Engineer: The target is acylphosphatase from Deinococcus geothermalis: MRLTALVSGTVQGVGYRRYVQRHARDLGLSGSAENLPDGRVEVVAEGPPEHLERLLHWLRRGPPHARVADVQTQYSEATGLRDFHVY

The starting minibinder is: MSEELRRRAERARELAVRHAEENGYEVLDAEAKVVEEDMLAFELTVRRRSSGSPEPDSLLYAFFPDEGDPSRYIVIVLDFNRGIRTIVSIPKN

This is the structural model for those sequences.
Amino acid sequence: MRLTALVSGTVQGVGYRRYVQRHARDLGLSGSAENLPDGRVEVVAEGPPEHLERLLHWLRRGPPHARVADVQTQYSEATGLRDFHVY
Amino acid sequence: MSEELRRRAERARELAVRHAEENGYEVLDAEAKVVEEDMLAFELTVRRRSSGSPEPDSLLYAFFPDEGDPSRYIVIVLDFNRGIRTIVSIPKN
Repeated sequence: MRLTALVSGTVQGVGYRRYVQRHARDLGLSGSAENLPDGRVEVVAEGPPEHLERLLHWLRRGPPHARVADVQTQYSEATGLRDFHVY
Repeated sequence: MSEELRRRAERARELAVRHAEENGYEVLDAEAKVVEEDMLAFELTVRRRSSGSPEPDSLLYAFFPDEGDPSRYIVIVLDFNRGIRTIVSIPKN
């Protein structure tokens, strides 16, 4: 499974992408977290759907100084990503 | 795994089955996929009662504590065949 999440709020410049990477790696998920020009963070993750739901739970919480206003989600088929990167 | 966590997992599995049955499914199997203090997840093999097709579907039920109400779970229900994700509140009982 592949999760694509678009995270809105105070989520850039607050350690959000590193927070996501840490949780994704702990869950054995592959993908990326990327700051978008509009201030959102795009998270792409691939793995078992139960692990993706756990990651999404963490995405909605965020690290201490982030404020997560919304998380838009879409599930799709995995494309075979490797490792979890920050861009 | 503690005996308390095992009991919570069995209770949550029963809640998932009941919820699916109340929503028009016959539950054929319920497999534990995650059993942890802050998450319980089950893959249910189900058949929609209103369907003319005998082909089973899969649902994921993912249970999280409701931090605002310790008597309830926040539950994610994924229906992969229909592409539907639902968030529901379920009492722990």

Analyst: All structures and binding effects here are computed predictions, not measurements.

Engineer: Binder A41, on strand 2, only grazes target E50. What does A41G do?

Analyst: It underperforms badly in silico, with no reliable binding pose. Glycine probably loosens the strand, which could matter even where direct contact is slight.

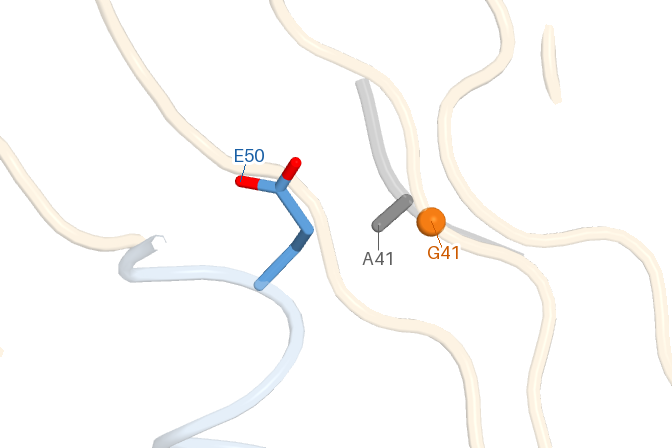
A41G beside target E50, with the old side chain gray, the new one orange and target residues blue. Only one of the repeated predictions is pictured each time, with dashes for its possible hydrogen bonds; the text follows the consensus of the predictions, so the two can differ.

Engineer: Binder F80 sits in a loop against target M1 and P49. How about F80L?

Analyst: This variant is predicted to bind more tightly and becomes the parent for further swaps. L80 keeps P49, while binder L78 picks up M1 and binder R85 gains target Y75. The smaller hydrophobic side chain may let its neighbors settle closer.

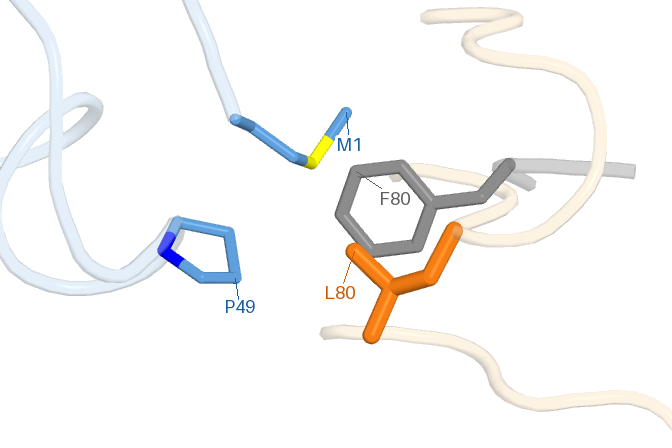
F80L with target M1 and P49.

Engineer: On binder strands 1 and 3, K33 contacts target E50 and F64 contacts target H57. What happens with K33H/F64R?

Analyst: It is far inferior by the score, and no convincing complex emerges. Losing a positive charge near E50 could hurt, as could replacing the aromatic ring against H57, but the effects cannot be separated.

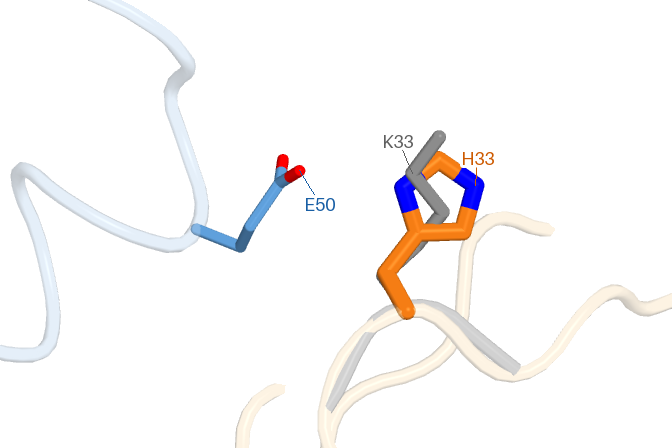
K33H near target E50, with the variant laid onto the parent's pose.

Engineer: And A62L, where the binder's strand 3 alanine just brushes target E53?

Analyst: Predicted binding is much weaker, and the binder's placement is uncertain. There may be too little room for leucine between the sheet and the target helix.

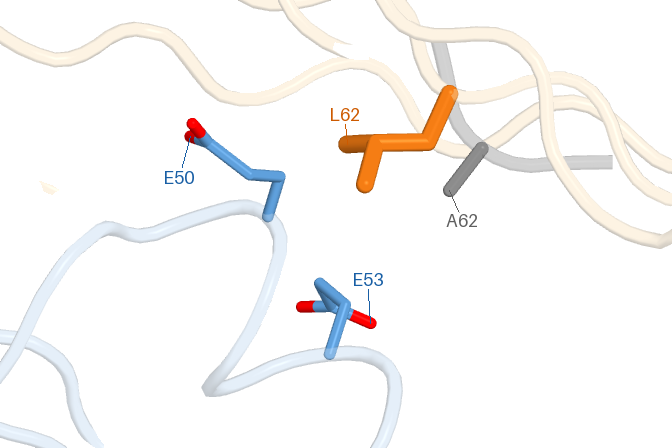
A62L with target E50 and E53.

Engineer: Binder L78, on strand 4, lies against target M1 and Y75, and binder L80 against target P49. What about L78Y/L80Q?

Analyst: The pair heavily underperforms in silico and yields no dependable pose. Both swaps bring polar groups to a largely hydrophobic patch, and tyrosine adds bulk, so either could be responsible.

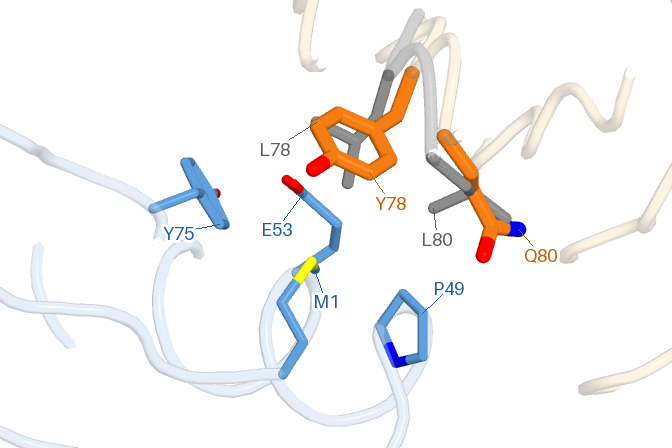
L78Y/L80Q with target M1, P49, E53 and Y75.

Engineer: Binder R85, on strand 5, forms a salt bridge with target E53, touches target Y75 and sits near the like-charged target R60. How does R85E fare?

Analyst: It is predicted to bind far more weakly, with no clear docking arrangement. Glutamate might complement R60, but repulsion from E53 and poorer packing plausibly outweigh that.

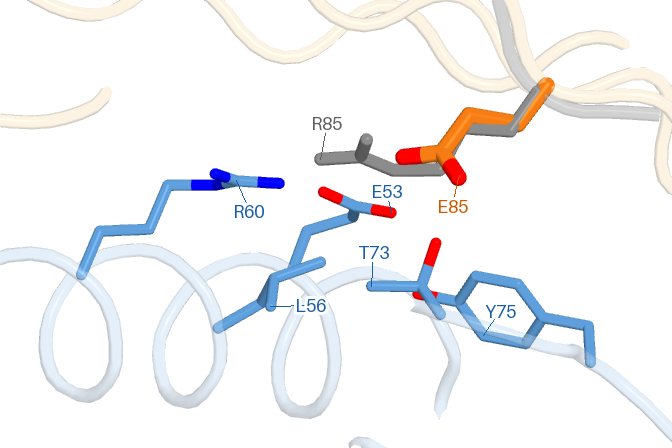
R85E laid onto the parent's pose, with target E53, L56, R60, T73 and Y75.

Engineer: Back at binder A62, with its faint contact to target E53, what does A62G give?

Analyst: A far inferior variant by the score. Glycine makes no consistent target contact. Since leucine also loses, alanine may be small enough to fit while supporting the strand better than glycine.

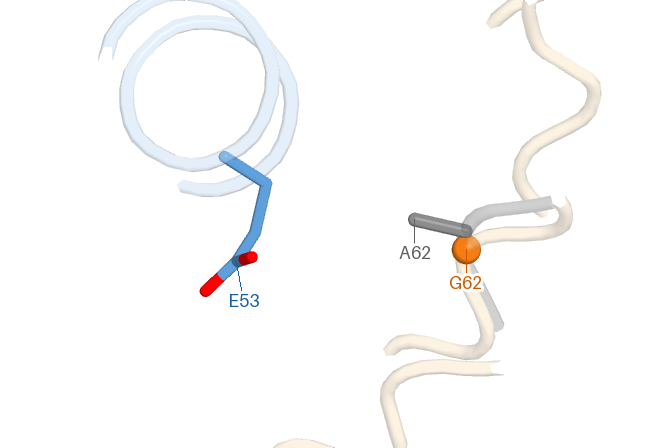
A62G beside target E53.

Engineer: What if L78V shortens the binder leucine that meets target M1 and Y75?

Analyst: Predicted binding is about the same, so the parent keeps leucine. V78 touches target E53 and Y75, while binder R85 loses Y75. A smaller hydrophobic residue that suits strands seems adequate here.

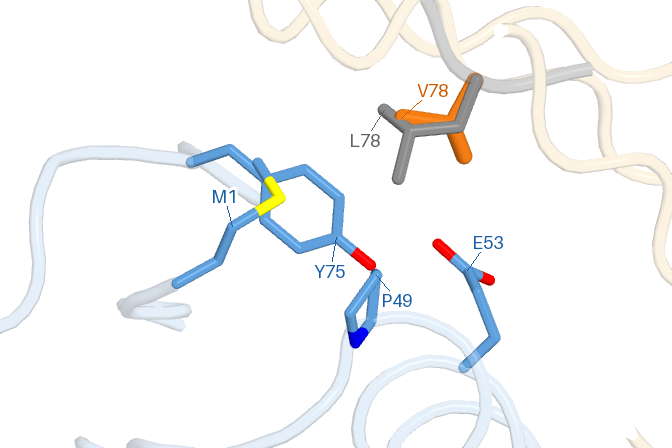
L78V with target M1, P49, E53 and Y75.

Engineer: Binder L60, on strand 3, rests on target P49 and E50, and binder L80 shares P49. What comes of L60F/L80K?

Analyst: It underperforms by a wide margin in silico. F60 retains both contacts, and K80 touches target M1 instead of P49. A charge beside that hydrophobic patch may be costly, though the larger ring could also contribute.

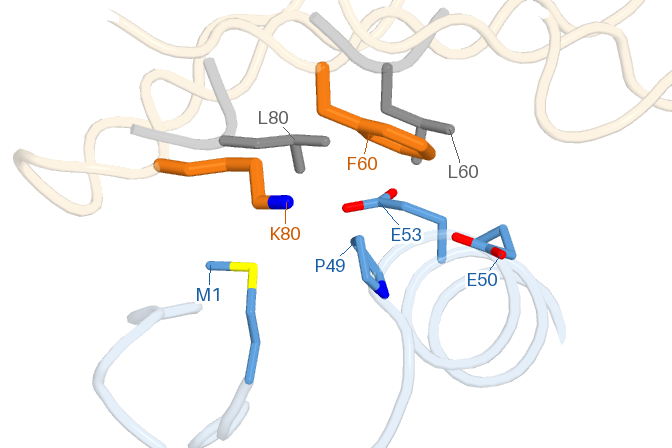
L60F/L80K with target M1, P49, E50 and E53.

Engineer: Binder I76, on strand 4, leans on target E53. What is the effect of I76K?

Analyst: Modelled binding is much weaker, and no pose is trustworthy. Lysine could in principle pair with E53, but partly burying its charge near target R60 may cost more.

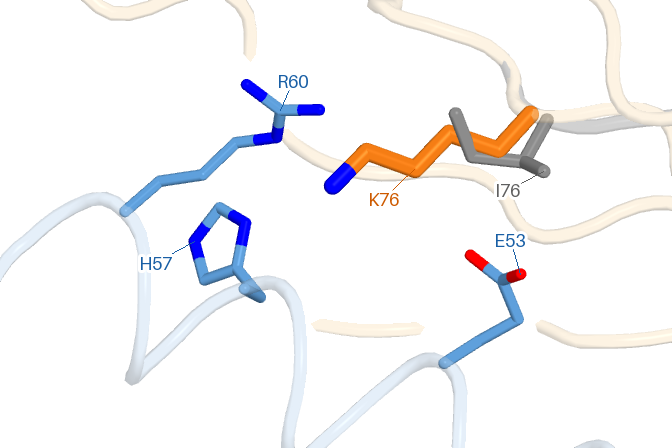
I76K with target E53, H57 and R60.

Engineer: Binder K33 meets target E50, and binder G83, on strand 5, scarcely reaches target M1 and Y75. How does K33Y/G83E do?

Analyst: By the score it is far inferior, without a credible bound arrangement. Both swaps make the binder more negative, which may suit the target's E50 and E53 poorly. Glutamate could also crowd the space around position 83.

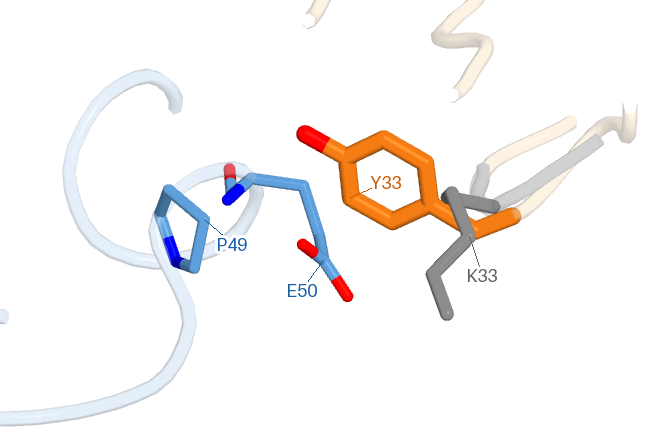
K33Y near target P49 and E50, with the variant laid onto the parent's pose.

Engineer: On binder strand 2, M39 contacts target R54. What about M39F?

Analyst: It roughly ties the parent in silico and is not kept. F39 touches target E50 as well as R54, while binder R85 loses target Y75. Either hydrophobic side chain can apparently cover the carbon stems of these charged residues.

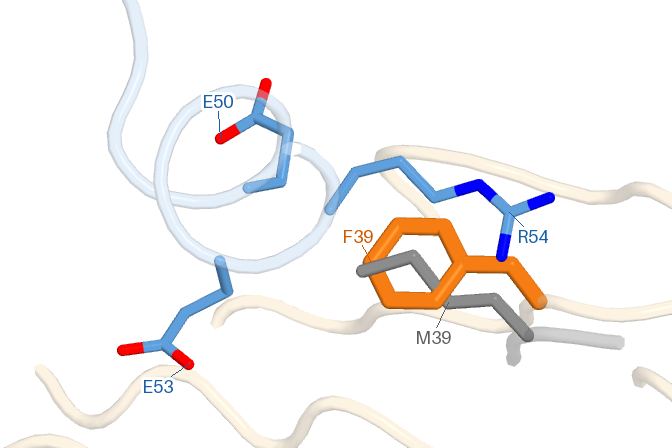
M39F with target E50, E53 and R54.

Engineer: L60V/L80S replaces both binder leucines on target P49, the first of which also touches target E50. What is the result?

Analyst: The variant is predicted to bind much more weakly and cannot be placed reliably. Shortening both side chains probably strips hydrophobic cover from P49, though neither swap is tested alone.

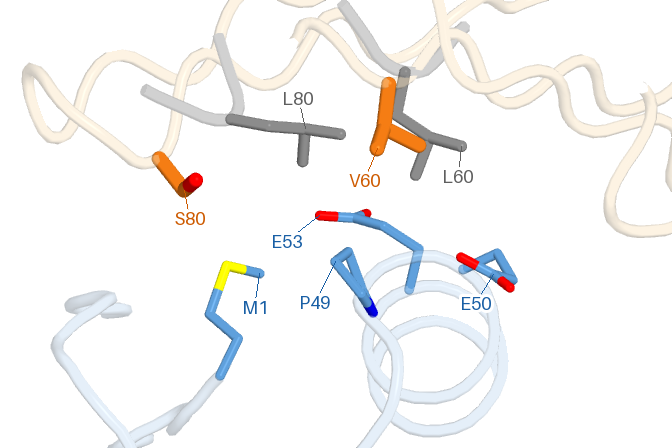
L60V/L80S with target M1, P49, E50 and E53.

Engineer: And R85V, at the binder arginine that pairs with target E53 and touches target Y75?

Analyst: It underperforms severely in silico, leaving the pose unresolved. Valine gives up both charge and reach, and either loss might explain the drop.

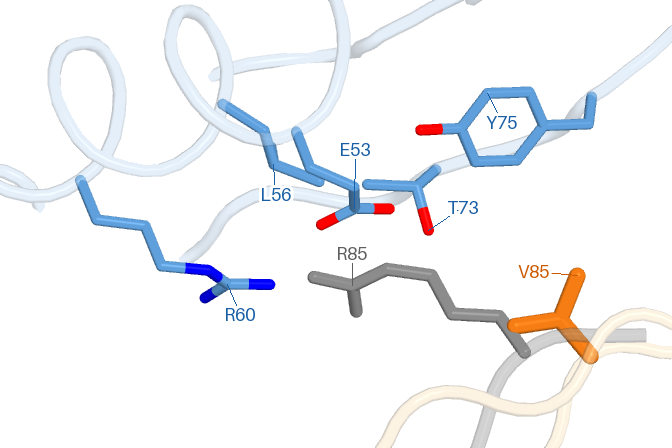
R85V laid onto the parent's pose, with target E53, L56, R60, T73 and Y75.

Engineer: K33Y/I76K changes the binder residues touching target E50 and E53, respectively. How does that compare?

Analyst: It is far inferior to the parent by the score, with no well-defined complex. I76K alone does similar damage, so it may be enough to explain this, and K33Y offers no rescue.

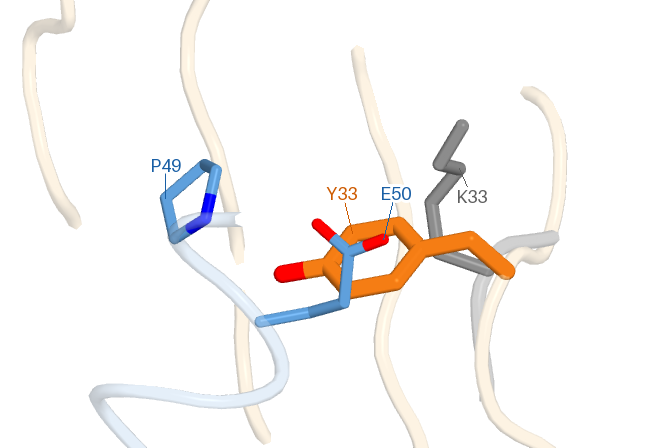
K33Y beside target P49 and E50, with the variant laid onto the parent's pose.

Engineer: What does I76Y do to the binder isoleucine lying against target E53?

Analyst: It outperforms the parent in silico and is carried forward alongside F80L. Y76 packs against target E53, L56, H57 and R60, and hydrogen bonds to H57 and R60. Binder F64 gains target R54, and binder L78 and R85 gain packing against E53. Meanwhile L78 leaves target M1, and R85 is no longer against target Y75 or close to R60. Tyrosine likely suits this spot because its ring spans the helix surface and its hydroxyl reaches polar partners without adding charge.

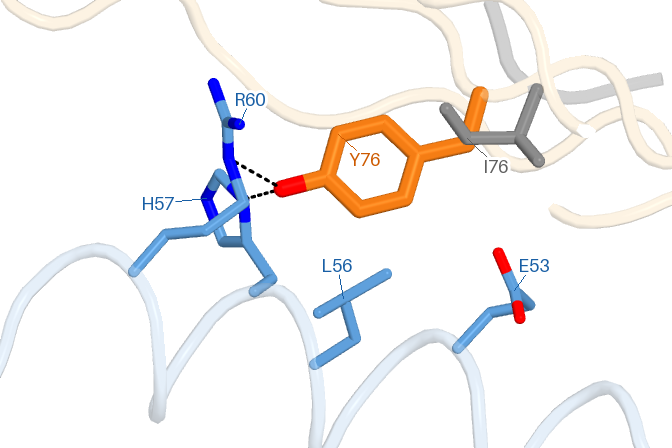
I76Y with target E53, L56, H57 and R60.

Engineer: Binder E36, on strand 1, forms a salt bridge with target R54. Binder R85 now packs against target E53 and L56, keeps its E53 salt bridge and hydrogen bonds to target T73. What about E36D/R85M?

Analyst: It is predicted to bind more tightly and becomes the parent. D36 keeps the R54 bridge, though binder D38 loses its own, and M85 rests on target Y75. The contacts alone do not explain the gain, since several polar ones disappear. Methionine may supply reach that valine lacks while being cheaper to bury than arginine, but neither swap can take sole credit.

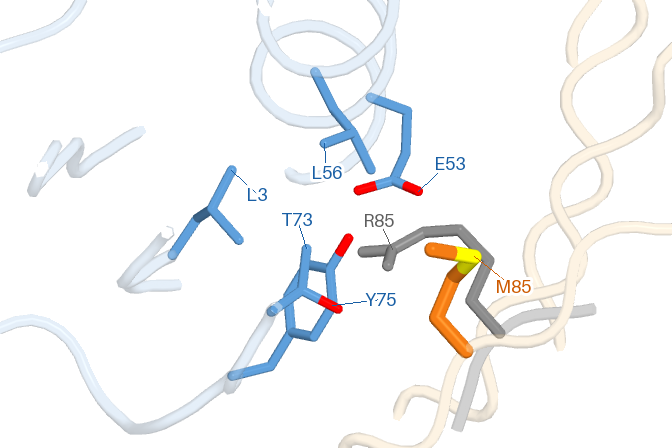
R85M with target L3, E53, L56, T73 and Y75.

Engineer: Which design is best overall?

Analyst: The one carrying E36D/I76Y/F80L/R85M, which far outperforms the start in silico and has a confidently predicted interface: MSEELRRRAERARELAVRHAEENGYEVLDAEAKVVDEDMLAFELTVRRRSSGSPEPDSLLYAFFPDEGDPSRYIVYVLDLNRGIMTIVSIPKN

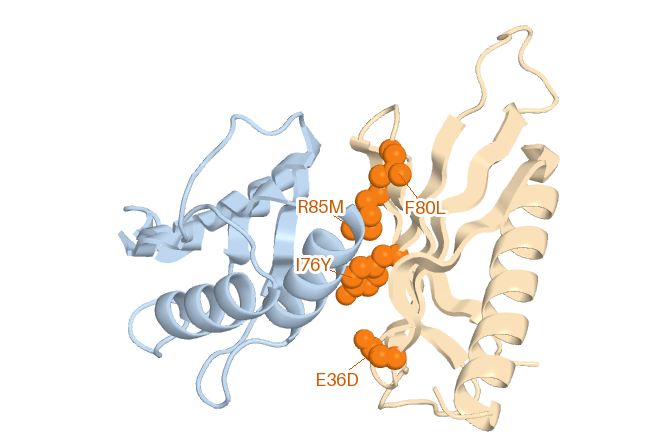
The final complex, with the target pale blue, the binder pale orange and side chains that differ from the start as orange spheres.

Engineer: So what does this target want from a binder?

Analyst: The predictions favor a largely hydrophobic sheet against the target helix. At its center, binder Y76 supplies packing and hydrogen bonds to target H57 and R60, while binder F64 covers target R54 and H57. Binder L60, L78, L80 and M85 provide nonpolar cover around target M1, P49 and Y75. Valine at 78 and phenylalanine at 39 are each tolerated.

Charges appear best at the edges, with binder D36 and E67 pairing with target R54 and R61, and binder K33 beside target E50, although K33 is never swapped alone. A salt bridge to target E53 is dispensable in the final design.

On the binder, the predictions disfavor glycine at 41 or 62, leucine at 62, lysine at 76, and glutamate or valine at 85. Polar residues at 80 also look unfavorable, though that evidence comes only from paired swaps.